Student: The target is the tRNA threonylcarbamoyladenosine biosynthesis protein TsaE from Acetobacteraceae: MLLTLSSPQKTVSLAAQLAARIEPGDCLALTGELGAGKSTFARGFLRVLSEDPALDVPSPSFSLVQPYDTVKGPVFHYDLWRLSGPDELYELAWDDACEAIMIVEWPQRAEELLPINALHLTFSYGEAENERKVLLEGWPEERLTGLAL

The starting design is a 92-residue minibinder: SRRAIREVATRVLRVMRELSGGDVALIEKARKLLSRMYWAPNDELEGIWEELLHYTVEVAREKDALSPEEKERKLEEQRGLLQRLEELLKRQ

The two are predicted to dock like this:
Amino acid sequence: MLLTLSSPQKTVSLAAQLAARIEPGDCLALTGELGAGKSTFARGFLRVLSEDPALDVPSPSFSLVQPYDTVKGPVFHYDLWRLSGPDELYELAWDDACEAIMIVEWPQRAEELLPINALHLTFSYGEAENERKVLLEGWPEERLTGLAL
Amino acid sequence: SRRAIREVATRVLRVMRELSGGDVALIEKARKLLSRMYWAPNDELEGIWEELLHYTVEVAREKDALSPEEKERKLEEQRGLLQRLEELLKRQ
Repeated sequence: MLLTLSSPQKTVSLAAQLAARIEPGDCLALTGELGAGKSTFARGFLRVLSEDPALDVPSPSFSLVQPYDTVKGPVFHYDLWRLSGPDELYELAWDDACEAIMIVEWPQRAEELLPINALHLTFSYGEAENERKVLLEGWPEERLTGLAL
Repeated sequence: SRRAIREVATRVLRVMRELSGGDVALIEKARKLLSRMYWAPNDELEGIWEELLHYTVEVAREKDALSPEEKERKLEEQRGLLQRLEELLKRQ
């Protein structure tokens, strides 16, 4: 499913709609160019689930993981750019995170440890300056029914 | 259980990556098929899961002792099991 995000507010709207659908055991795998919308999405998602519209959500580039307490239980935010190898994930609470909600930036670094039930979000630039696109793959279409942008 | 399906899928993908020397196209195809099975499980697919698990456990036990030719043969057998999974998923 390819979606056009005509403004950053549409990216936040998508984040809120996926937050409403997310369940413990789910994984959102985020890929895309710098500035294409990953951080805006992750921040919007975590703000909705935390019920805190001012929550600061930096990518955990050096710690590799940042946990959050939310109304749907723990959410683990990973940025795997600096990951040495997939087996390092076991030292970063990966087993617990797989039973909770995960947001994973640079998911390719997880290799076979990335859950096969992940929803993959691939962000790219659109035609207009504020326009982005996102490709959603990995969930059945019925879980995405009613997405309205 | 869905946790058990994820754990089996991780083991299958690890064995395939090691046997294929990290063939990205093969690994991504396998991941997509295993993801479809995760979301739409049934009794027919459960039979293929048991075969994949059994095969993967046997290969993992012996993989360090396998010659390059034996590894290629084992990889081809895994491709055959994944093809059977793909065919069953098309019937749904």

Where do they meet?

Tutor: Arginines on binder helix 1 face the target's acidic D87, E99, E111 and E112. Helix 2 lies against target loops around I116 and G138. All structures and binding outcomes here are computed rather than measured.

Student: What does R31->W do in helix 2?

Tutor: It is predicted to diminish binding sharply. Binder R31 hydrogen-bonds to the backbone of target E111 and L114, whereas the mutant has no reliable placement. A bulky indole probably cannot reproduce arginine's reach toward those carbonyls.

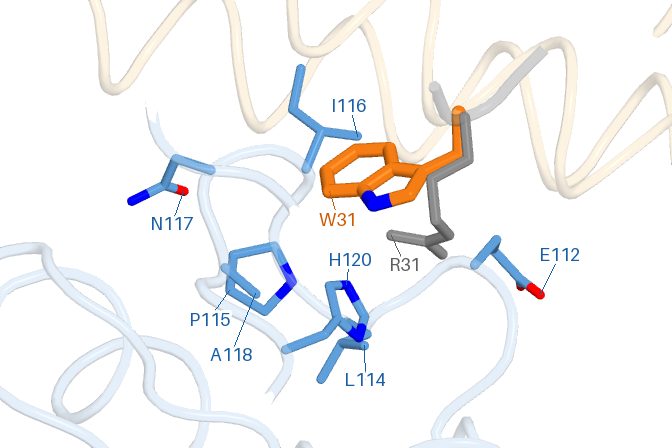
R31->W overlaid on the earlier pose near target E112, L114 and I116, with the old side chain gray, the new orange and target residues blue. In every panel, a dashed line is a polar contact in that particular model; a bond that most other predictions lack is treated as absent in the text.

Student: And I5->W + R14->Y, in helix 1?

Tutor: Predicted binding diminishes greatly. Binder I5 only grazes target I116, while R14 forms salt bridges with target D87 and E112. The mutant's pose is uncertain, and either lost charge or added bulk could be responsible.

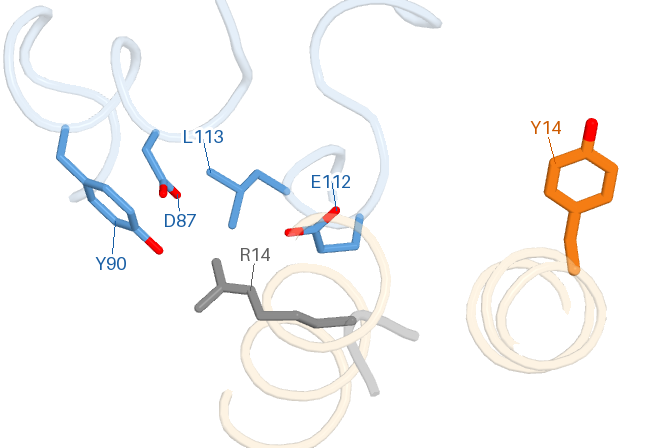
R14->Y overlaid on the earlier pose near target D87, Y90 and E112.

Student: What about Y38->A + W39->K in helix 2?

Tutor: This design is predicted to diminish binding severely. Binder Y38 rests on target I116 and N117. Binder W39 covers target N117, W139, P140 and R143 and hydrogen-bonds to the G138 backbone. No convincing complex emerges, plausibly because removing both rings sacrifices too much packing.

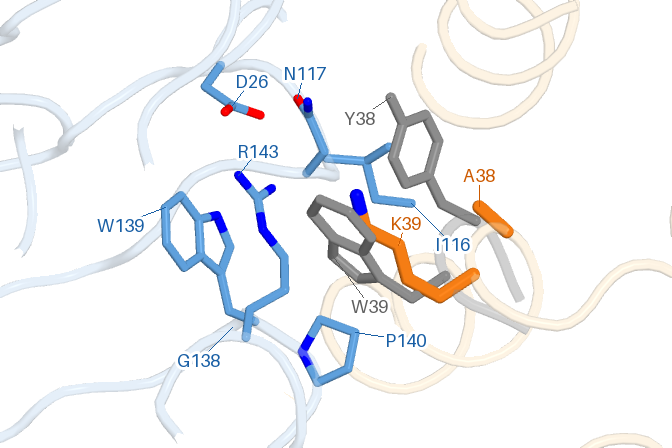
Y38->A + W39->K beside target I116, N117, W139 and P140.

Student: How does W39->H fare?

Tutor: Predicted binding is about unchanged, so the start remains the running best. Histidine still lies against target N117, W139 and P140, losing the R143 contact and G138 hydrogen bond. A smaller ring apparently suffices.

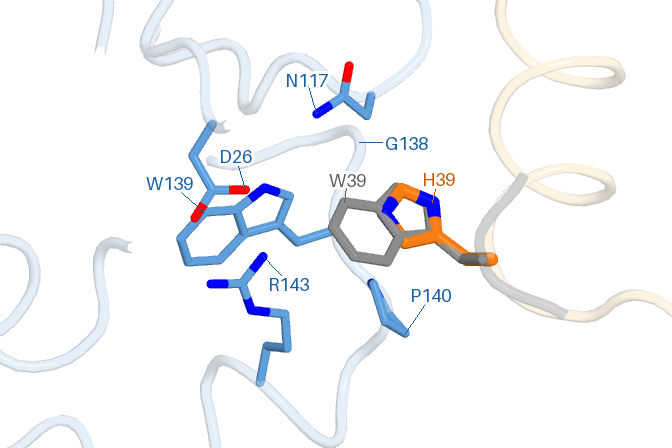
W39->H beside target N117, W139 and P140.

Student: And R17->K + W39->K?

Tutor: Together they are predicted to diminish binding. On helix 1, K17 preserves the salt bridges to target E111 and E112. Binder K39 touches target G138, W139 and P140 but loses N117 and R143, and neither it nor binder S35 hydrogen-bonds to G138. The missing ring may matter, though the mutations are not separated.

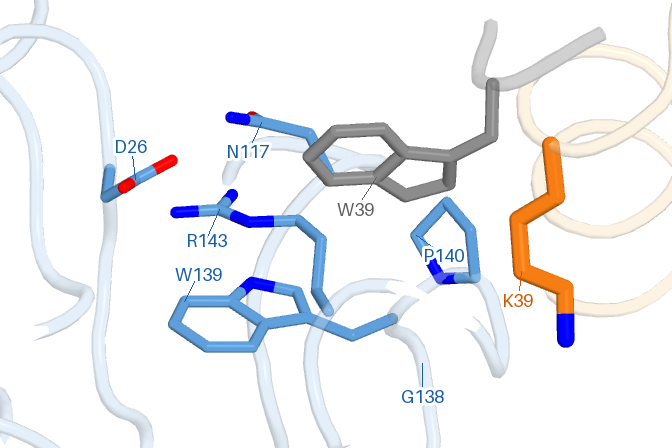
W39->K beside target G138, W139 and P140.

Student: What happens with W39->G alone?

Tutor: Binding is expected to diminish. Of tryptophan's broad contact, only a brush with target P140 remains. Alongside histidine's result, this suggests that the target loop favors a flat ring against it.

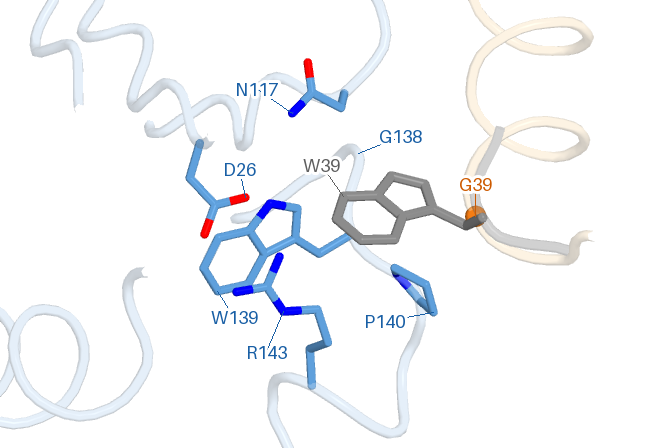
W39->G near target N117, W139 and P140.

Student: What about V8->T + I27->V?

Tutor: Predicted binding holds level, and the pair is not kept. These positions in helices 1 and 2 make no lasting target contact before or after.

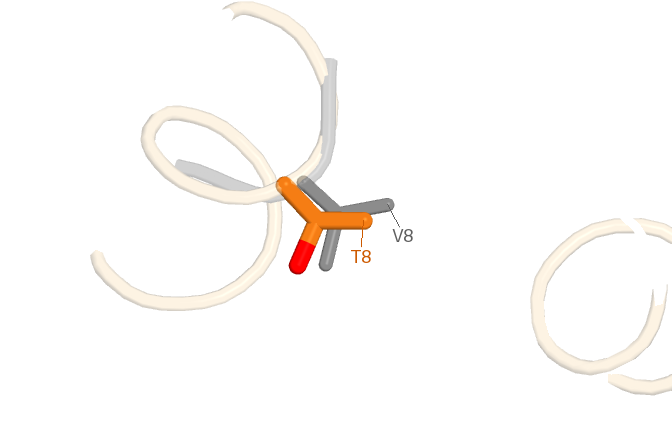
V8->T, with no target residue close enough to draw.

Student: And R6->M + R14->Q in helix 1?

Tutor: That is predicted to diminish binding. Binder position 6 trades a salt bridge to target E99 and a hydrogen bond to the C98 backbone for packing on P115. Binder Q14 still touches target E112 but, being neutral, forms no salt bridge with it or D87. Less positive charge probably suits this acidic surface poorly.

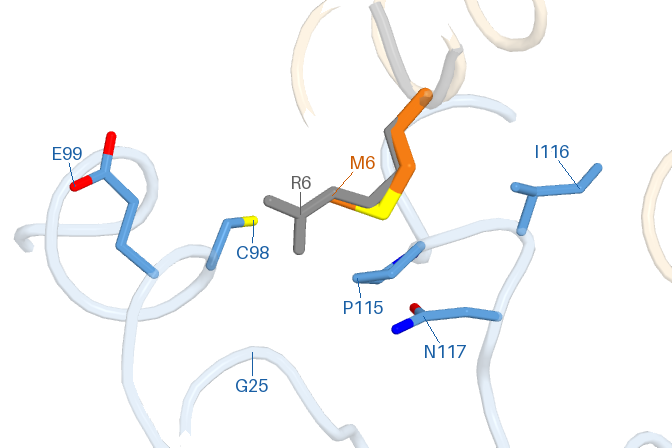
R6->M near target C98, E99 and P115.

Student: How does R6->H compare?

Tutor: It leaves predicted binding much the same and is not adopted. Histidine also gives up the bonds to target C98 and E99, settling against P115 and N117. So binder R6 is replaceable, which casts suspicion on R14->Q in the previous design, although methionine and histidine need not behave alike.

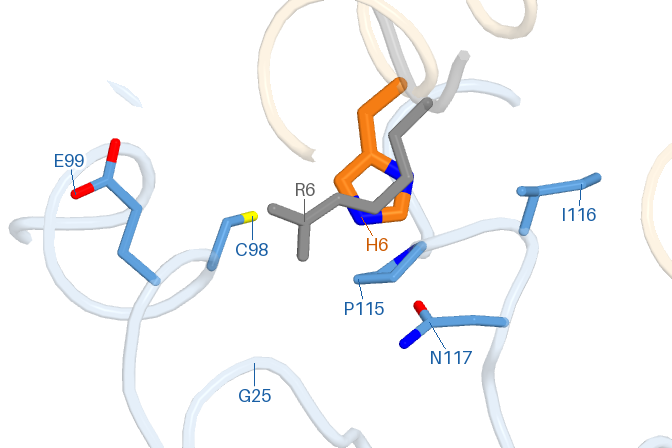
R6->H near target E99, P115 and N117.

Student: What does R3->Y + L13->Y do in that helix?

Tutor: Modelled binding diminishes. Binder position 3 exchanges its salt bridge with target E99 for a hydrogen bond. Binder Y13 presses on target E112 and I116, which leucine only skims, but binder T10 loses its E112 contact and R31 its backbone hydrogen bonds. The larger ring may displace its neighbors.

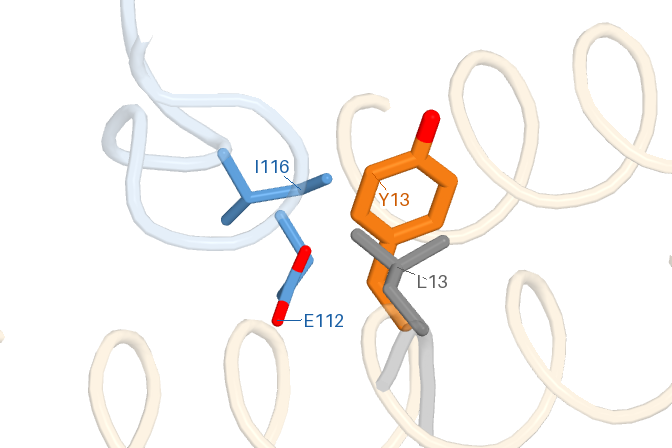
L13->Y beside target E112 and I116.

Student: And R17->K + L34->Y?

Tutor: The pair is predicted to diminish binding markedly, leaving no dependable pose. In the running best, binder R17 pairs with target E111 and E112, and L34 in helix 2 makes hydrophobic contact with target I116. Lysine retains those salt bridges in the earlier design, so crowding by tyrosine is plausible but unproven.

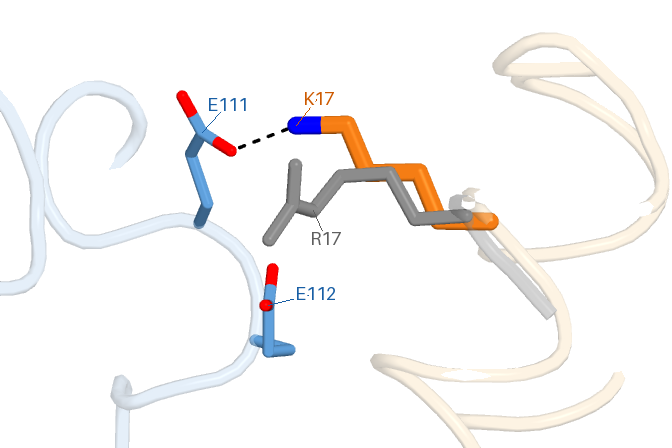
R17->K beside target E111 and E112.

Student: What about Y55->H in helix 3?

Tutor: It is predicted to boost binding, and this design becomes the running best. Neither side chain touches the target consistently, so the contacts do not explain the gain.

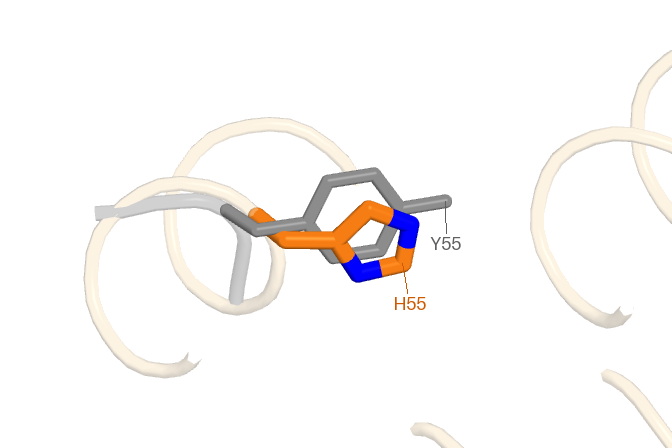
Y55->H, with no target residue within drawing range.

Student: And adding R91->Q in helix 4?

Tutor: Predicted binding hardly moves, so R91 stays. Neither arginine nor glutamine has a steady target partner there.

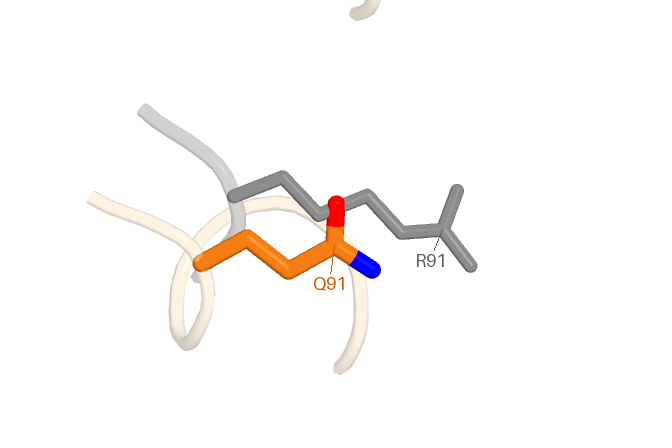
R91->Q, with no target residue near enough to show.

Student: What comes of L52->A + L75->I, in helices 3 and 4?

Tutor: They are predicted to boost binding greatly, and join Y55->H in the running best. Neither position engages the target before or after, yet helix 1 contacts change. Binder R2 gains packing on target G25 and a salt bridge to E99, binder R3 gains one to target D95, and binder R14 loses its bridge to target E112. Repacking within the binder may reposition that helix, but neither mutation can be credited alone.

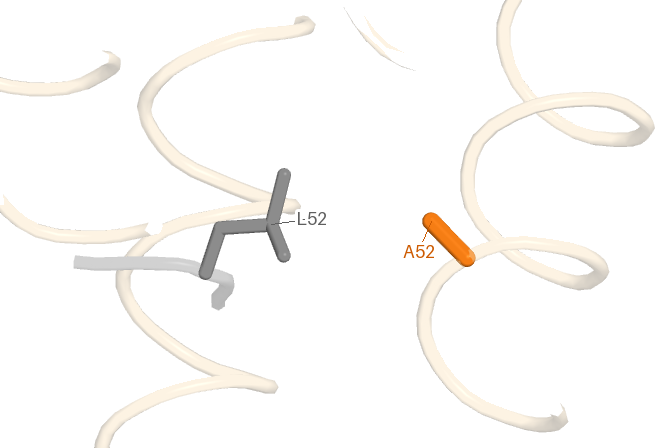
L52->A, with the old binder overlaid on the new pose and no target residue close enough to draw.

Student: From there, what does R2->H + R3->N do?

Tutor: Predicted binding diminishes steeply. Binder H2 loses arginine's hold on target P24, G25 and E99, while binder N3 gives up the target D95 salt bridge and merely brushes E99. Binder R6 and R14 regain bonds to target C98 and E112, respectively, but these apparently cannot replace long, positive side chains at the helix tip.

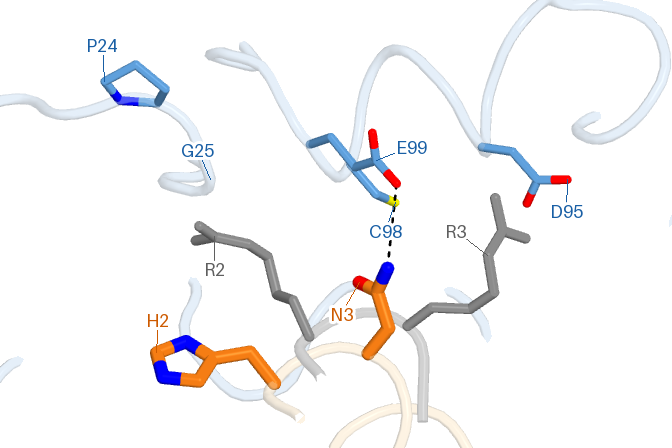
R2->H + R3->N near target P24, G25, D95 and E99.

Student: And R3->A + S35->P?

Tutor: This is predicted to diminish binding heavily. Binder A3 cannot pair with target D95, and binder R2 loses its G25 packing and E99 salt bridge on the target. In helix 2, S35 hydrogen-bonds to the backbone of target I116 and G138, whereas proline only leans on I116. Proline lacks the hydroxyl and may distort the helix, though either mutation could drive the loss.

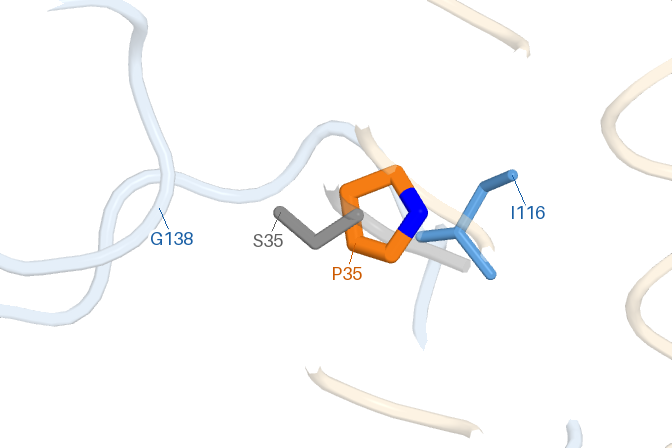
S35->P beside target I116 and G138.

Student: Which design is best overall?

Tutor: The one carrying L52->A + Y55->H + L75->I, with a confidently modelled interface and predicted binding far above the start: SRRAIREVATRVLRVMRELSGGDVALIEKARKLLSRMYWAPNDELEGIWEEALHHTVEVAREKDALSPEEKERKIEEQRGLLQRLEELLKRQ

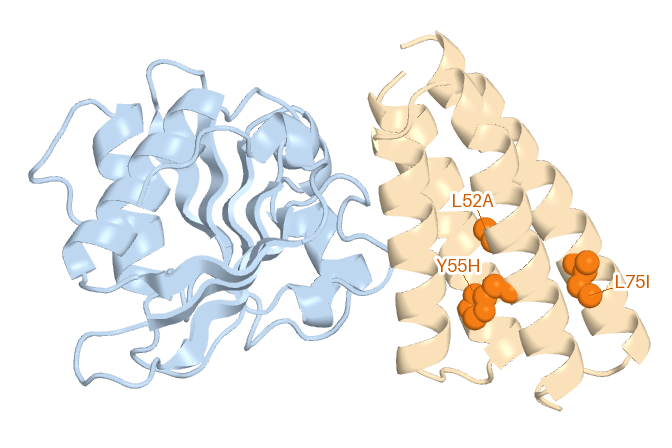
The final complex, with the target pale blue, the binder pale orange and the side chains from L52->A + Y55->H + L75->I as orange spheres.

Student: So what does this target want from a binder?

Tutor: The predictions favor arginines along helix 1: binder R2 and R3 for target E99 and D95, and binder R14 and R17 for target D87, E111 and E112. Position 6 tolerates histidine. On helix 2, they favor R31 and S35 for bonding to the target backbone, L34 and Y38 against target I116, and tryptophan or histidine at 39. Positions outside the interface matter too, with H55 and the A52 and I75 pair preferred.

They disfavor tryptophan at 31 and glycine at 39. On the less direct evidence of paired mutations, they also argue against neutralizing 2, 3 or 14, enlarging 13 or 34, placing proline at 35, or stripping the rings from 38 and 39.